Biochemist: What is the target, and where does the binder sit?

Structural biologist: It is a carbon storage regulator from Streptomycetaceae, possibly one domain of the protein. A 94-residue minibinder pairs its fourth strand with a target strand and lays its second helix against a target helix. The structures and outcomes here are all computational predictions of each variant's interface, not measurements.

Biochemist: The target sequence is MTRLVGECEKGTCATLYRVEETGDLLVQGYDVADAGVVVGIEIPAGESVVRIPAEIIERYAREHLAR

The starting binder is SKKIAKRAKKRFERLASKEGLPGEFYAFEKDGKLIIVMTVGDIKIVLEIDEDTGEADVYLIMPKGASPLNAAELEILMTIVYLVIEEIKKAKSQ

Here is the predicted structure of the unmutated complex.
């Protein structure tokens, strides 16, 4: 698994990884407190929510998606 | 901001169609923020952008145990997030 991009907040890091065997992406984000509702959107019980710093997405897009 | 959301929706539909992936896109405004909700496959991203400051919060929503995630699906979502953030930054700098 290859680390692509990451950023840390107070000792905890949000990071994107690539699984080389499949090309899938693994997202390590920040837990969301009281994640039953996110910005007024109800989150089903069978789903999980992570917060991703926008900078990680911007860096990934700039490096891997912009052409 | 409504123009930005409309352009983003067209780009999302184009990318999803190109990959043959079904998806949903909708946007609304609440409390001075532009909210964009996008789904591709089982992956959902909620993008919340303060229209005055350009500050963005991104929430990834997925089924429990659905990791690692399909790159084609997630990359469509991330491309749109990037595009919207950049358009808002450009609009504020003018």
């Amino acid at each position: 698994m290859t680390r692509l991009v990451g950023e840390c907040e107070k000792g905890t890091c949000a990071t994107l990884y690539r699984v080389e065997e499949t090309g899938d992406l693994l997202v390590q984000g920040y837990d969301v407190a009281d994640a039953g509702v996110v910005v007024g959107i109800e989150i089903p019980a069978g789903e999980s929510v992570v917060r991703i710093p926008a900078e990680i997405i911007e860096r990934y897009a700039r490096e891997h998606l912009a052409r | 901001s409504k123009k930005i959301a409309k352009r983003a929706k067209k780009r999302f539909e184009r990318l999803a169609s190109k990959e043959g992936l079904p998806g949903e896109f909708y946007a609304f405004e609440k409390d001075g923020k532009l909210i964009i909700v996008m789904t591709v496959g089982d992956i959902k991203i909620v993008l919340e952008i303060d229209e005055d400051t350009g500050e963005a919060d991104v929430y990834l929503i997925m089924p429990k145990g659905a990791s690692p995630l399909n790159a084609a699906e997630l990359e469509i979502l991330m491309t749109i997030v990037y595009l919207v953030i950049e358009e808002i930054k450009k609009a504020k700098s003018q």

Each variant is compared with the parent, the best design so far. What does L60I do?

Structural biologist: Binder Leu60 touches the target's Val27, Val50 and Ile52. The modelled interaction is essentially unchanged, so the parent stays. Isoleucine loses side-chain contact with Val50 but keeps the backbone hydrogen bond to it and the other contacts, which apparently suffices.

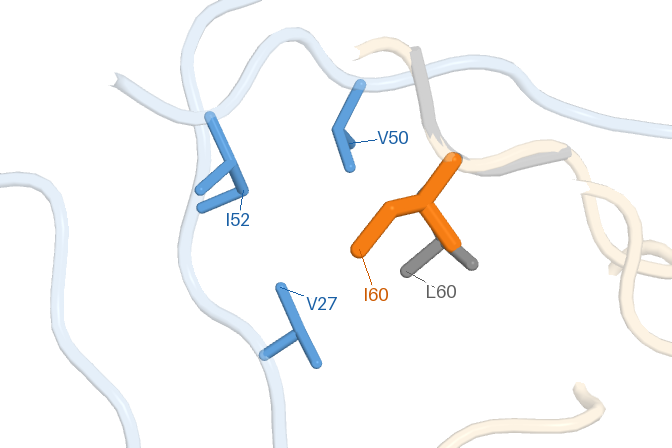
L60I near target Val27, Val50 and Ile52, with the old side chain gray, the new orange and target residues blue. The close-ups each come from a single predicted structure, whose polar contacts are dashed; a bond that most other predictions lack is treated as absent in the text.

Biochemist: And I61F, next door?

Structural biologist: Ile61 rests against the target's Ile43, Glu47 and Val49. The calculation has no real preference, and the edit is dropped. Phenylalanine exchanges Glu47 for Val38, seemingly an even trade.

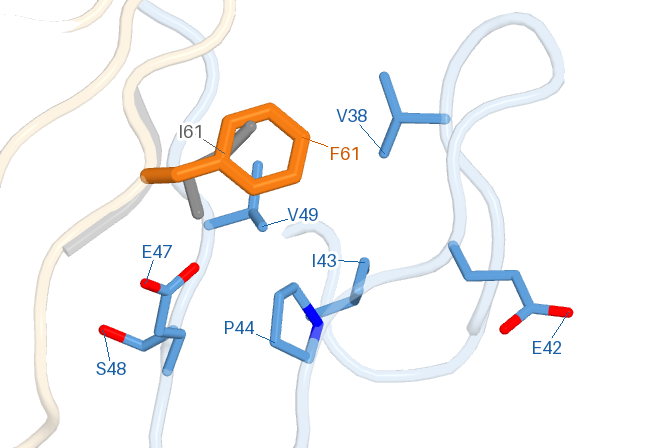
I61F with target Val38, Ile43, Glu47 and Val49.

Biochemist: What about L60D/V81I/K89Q?

Structural biologist: Leu60 occupies its hydrophobic patch, Val81 meets target Ile57, and Lys89 forms a salt bridge with target Glu58. This variant underperforms badly in silico, yielding no reliable binding arrangement. Burying aspartate among nonpolar groups is a plausible cause, though the other edits may contribute.

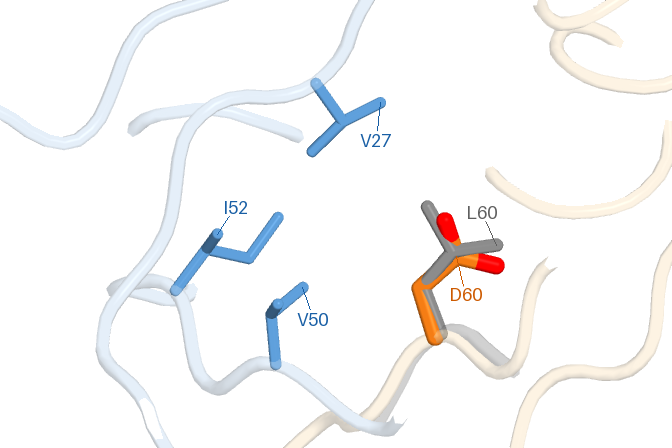
L60D with target Val27, Val50 and Ile52.

Biochemist: How does S67K fare?

Structural biologist: Ser67, in a binder loop, only grazes target Leu26. Predicted binding holds level, and the parent stands. Lysine is just as peripheral, though binder Pro68 picks up target Asp24.

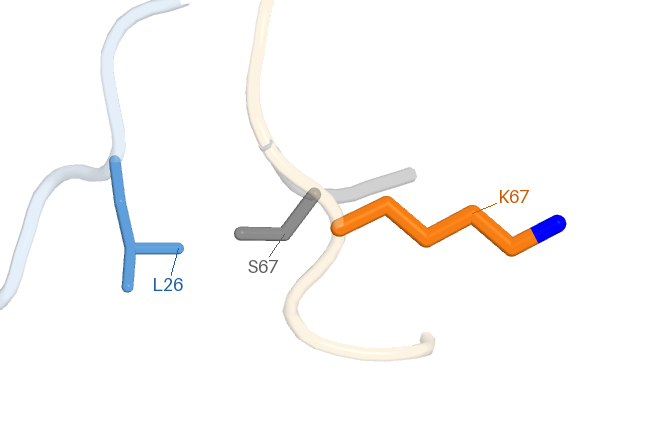
S67K beside target Leu26.

Biochemist: And K64R/E75F/Y82W?

Structural biologist: Lys64 hydrogen-bonds to the target backbone at Ala45 and Gly46. Glu75 makes a salt bridge with target Arg18 and a hydrogen bond to Tyr60, while Tyr82 contacts target Glu58 and Ala61. The modelled interaction gets weaker. Tryptophan reaches further along the target, but arginine loses the Ala45 bond and phenylalanine both polar links, which may outweigh that gain.

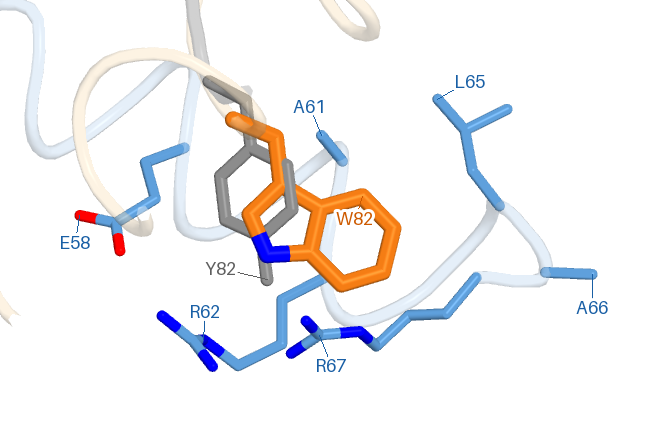
Y82W with target Glu58, Ala61, Arg62, Leu65 and Arg67.

Biochemist: What happens with E48F/M62K?

Structural biologist: Glu48 lies against target Val39; Met62 touches target Val50 and pairs its backbone with Ser48. The calculation favors this variant, which becomes the parent. Phe48 still meets Val39, and Lys62 keeps the backbone bond but loses Val50. A ring probably suits valine better than a carboxylate does, although neither edit is tested alone.

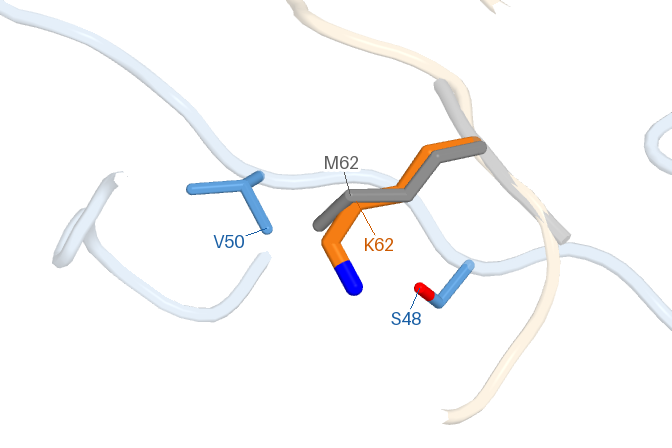
M62K with target Ser48 and Val50.

Biochemist: From there, A56P/E75R/I85V?

Structural biologist: Ala56 brushes target Ala54, Glu75 holds target Arg18 and Tyr60, and Ile85 leans on target Glu58. The combination underperforms in silico. Proline meets Ala54 more fully and valine retains Glu58, but Arg75 keeps only target Leu65. Losing the polar links and placing a positive charge near Arg18 could explain it.

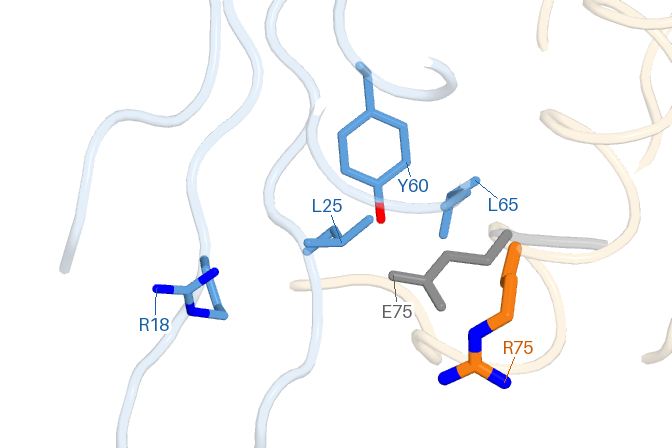
E75R with target Arg18, Leu25, Tyr60 and Leu65.

Biochemist: What of V46I/L69G/Y82R?

Structural biologist: Val46 skims target Val39 and Ile41, Leu69 shares a backbone bond with target Leu25, and Tyr82 covers target Glu58 and Ala61. These edits are disfavored by the calculation. Isoleucine makes fuller contact and glycine keeps the bond, but Arg82 sits near target Arg67. Charge repulsion or a floppier loop may be responsible.

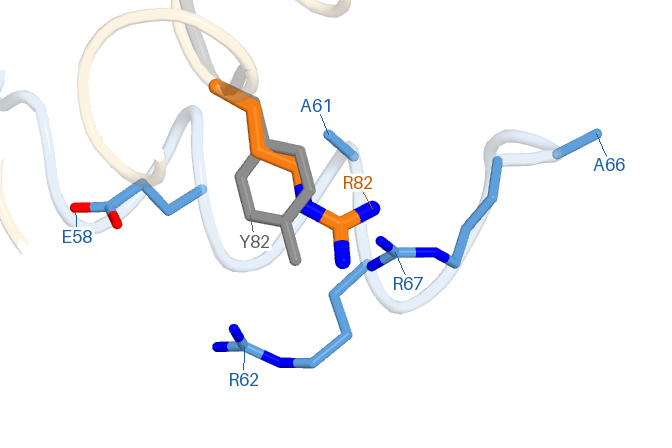
Y82R with target Glu58, Ala61, Arg62 and Arg67.

Biochemist: And K44F alone?

Structural biologist: Lys44, on the binder's third strand, lies against target Ile41. The modelled interaction gets much weaker, and no dependable complex emerges. A ring might seem suited to isoleucine, and the contacts don't explain the loss.

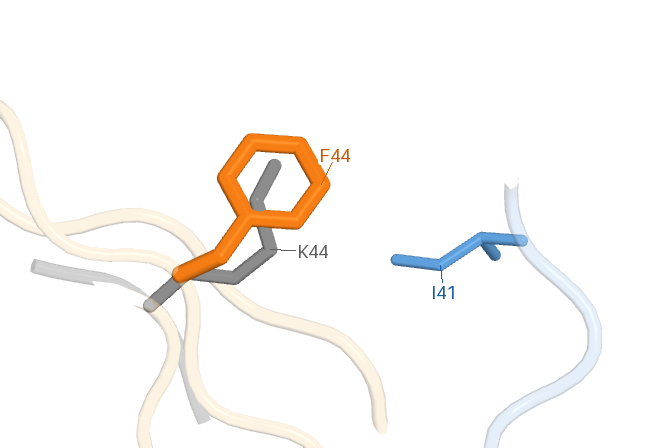
K44F beside target Ile41.

Biochemist: How about P63A/L69D?

Structural biologist: Pro63 lightly touches target Gly46, Glu47 and Ser48, and Leu69 has its backbone bond to target Leu25. The pair is disfavored by the calculation, although that bond survives and alanine remains marginal. The contacts say little; lost proline rigidity or a charge near the target's Leu25 and Val27 might matter.

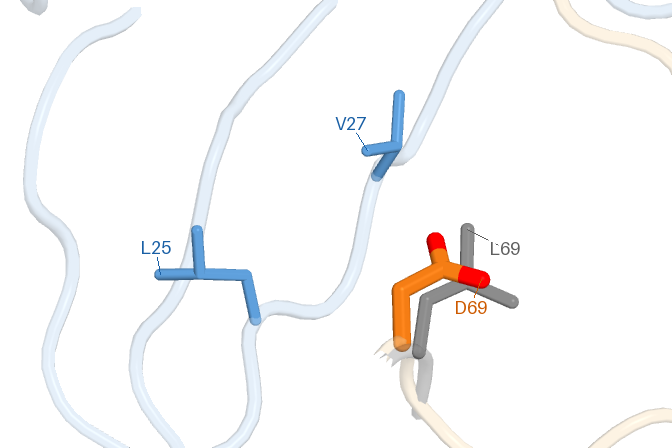
L69D with target Leu25 and Val27.

Biochemist: What does A56E/V58W do?

Structural biologist: Ala56 is at the fringe, while Val58 pairs its backbone with target Ile52 and nestles against Ala54 and Ile57. In silico, the variant underperforms by a wide margin. Glu56 stays peripheral. Trp58 still hydrogen-bonds to Ile52, but the backbone pairing and Ala54 contact disappear, suggesting that its bulk pries the strands apart.

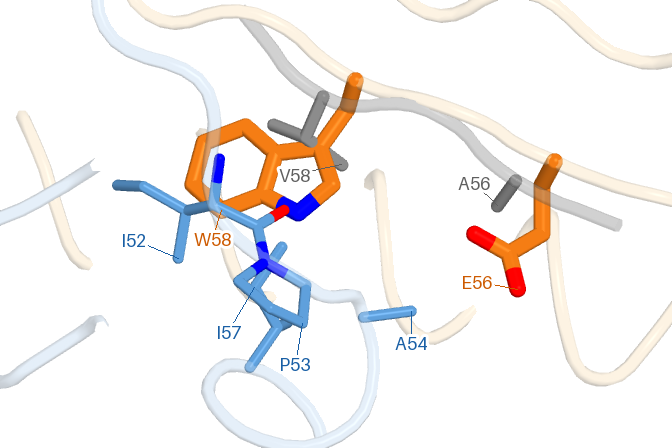
V58W and A56E with target Ile52, Pro53, Ala54 and Ile57.

Biochemist: And L83R?

Structural biologist: Leu83, on the second helix, has no lasting contact with the target. The modelled interaction gets stronger, making this the parent. Arginine reaches the target's terminal Arg67 and hydrogen-bonds to its backbone, so length and hydrogen-bond donors probably help despite the like charges.

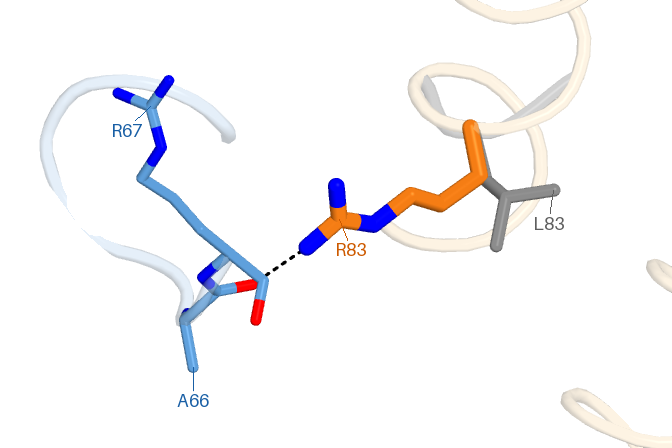
L83R with target Ala66 and Arg67.

Biochemist: What about S67E/N70P/E75D?

Structural biologist: Ser67 and Asn70 just brush target Leu26 and Asp24, respectively, and Glu75 links to target Arg18 and Tyr60. This variant outperforms the parent in silico and replaces it. Asp75 gives up the salt bridge but keeps the Tyr60 bond, and binder Met78 gains target Leu16. Glu67 and Pro70 remain peripheral. Proline may stiffen the loop, but several contacts also vanish, and no single edit can take the credit.

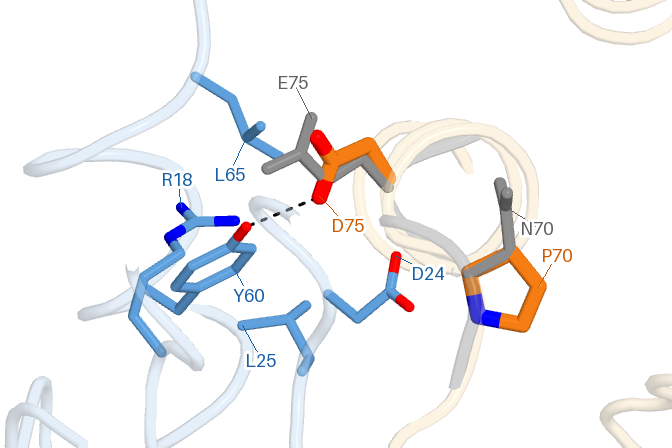
E75D and N70P with target Arg18, Asp24, Leu25, Tyr60 and Leu65.

Biochemist: And K62G/I76T/S93A?

Structural biologist: Lys62 pairs its backbone with target Ser48; Ile76 and Ser93 make no persistent target contact. The calculation strongly disfavors the set. Gly62 keeps its bond, though binder Lys44 loses target Ile41. Glycine may loosen the strand, and threonine could unsettle the helix.

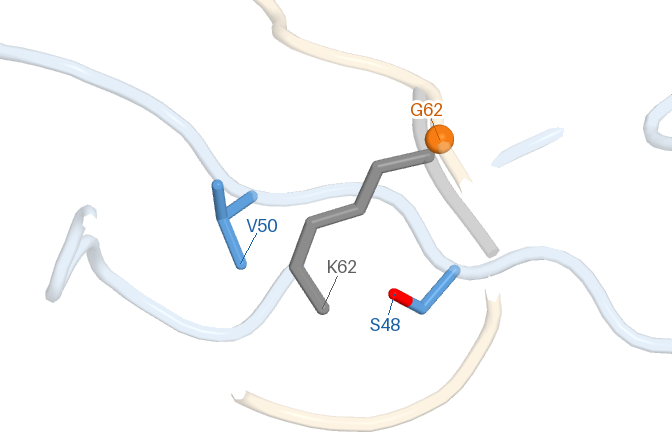
K62G with target Ser48 and Val50.

Biochemist: What about P22R/K62G/K92V?

Structural biologist: Lys62 has that same backbone bond, and neither Pro22 nor Lys92 steadily engages the target. The modelled interaction gets weaker. The bond persists, but binder Lys64 loses target Glu47. Both Gly62 variants fall behind, which points to strand flexibility without isolating it.

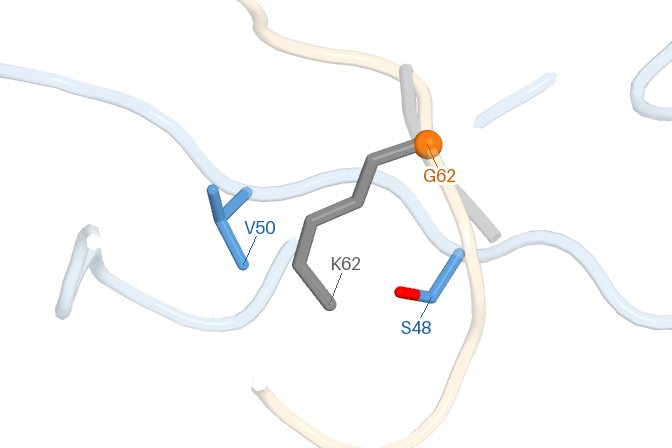
K62G shown against target Ser48 and Val50.

Biochemist: And Y59T/I61M?

Structural biologist: Tyr59 spreads across the target's Val32, Val38, Val39, Val49 and Arg51, while Ile61 meets target Glu47 and Val49. This variant underperforms heavily in silico. Threonine makes only glancing contacts, and methionine trades Glu47 for Ile41. Since position 61 tolerated phenylalanine earlier, losing the tyrosine ring is the likelier cause.

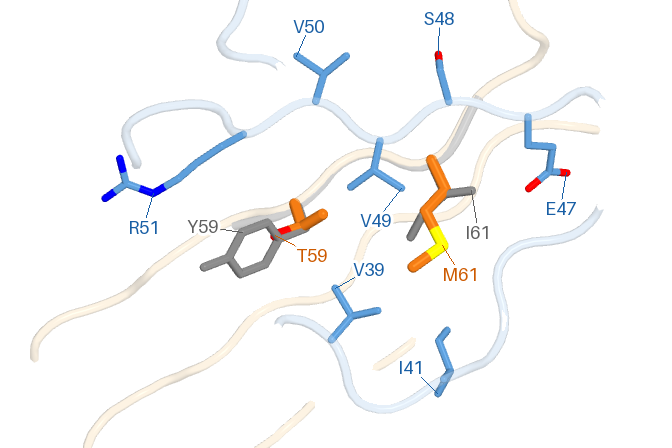
Y59T and I61M with target Val39, Ile41, Glu47, Val49 and Arg51.

Biochemist: Which design comes out best overall?

Structural biologist: The one carrying E48F/M62K, L83R and S67E/N70P/E75D. The calculation strongly favors it over the start and is confident of its interface, although Arg83's contact with target Arg67 is no longer evident.

Its sequence is SKKIAKRAKKRFERLASKEGLPGEFYAFEKDGKLIIVMTVGDIKIVLFIDEDTGEADVYLIKPKGAEPLPAAELDILMTIVYRVIEEIKKAKSQ

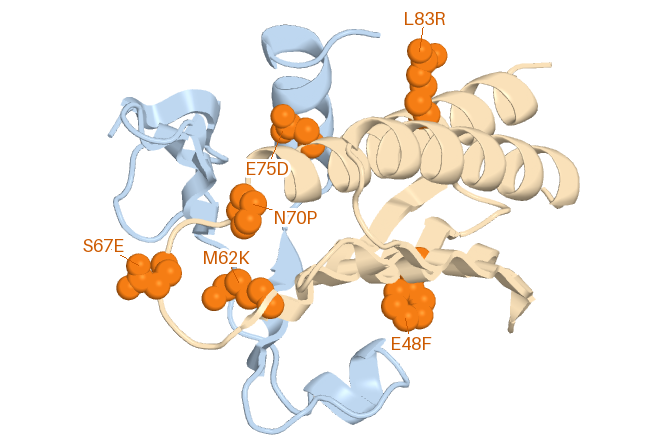
The final complex, with the target pale blue, the binder pale orange and side chains that differ from the start as orange spheres.

Biochemist: So what does this target want from a binder?

Structural biologist: The predictions favor a strand whose backbone pairs with target Ser48, Val50 and Ile52. On the binder, that goes with a compact Val58, a broad aromatic Tyr59, hydrophobic residues at 60 and 61, and Lys64 reaching the target's loop backbone. Alongside, they favor keeping Lys44 against target Ile41 and, tentatively, Phe48 against target Val39.

On the binder's helix, they favor an acidic residue at 75 bonding to target Tyr60, nonpolar Met78 and Val81 against target Ile57, Tyr82 and Lys89 by target Glu58, and arginine at 83.

They disfavor phenylalanine at 44. With less certainty, because these edits came in groups, they also argue against bulk at 58, a small residue at 59, aspartate at 60, glycine at 62, and replacing Leu69 with glycine or aspartate, or Tyr82 with arginine or tryptophan.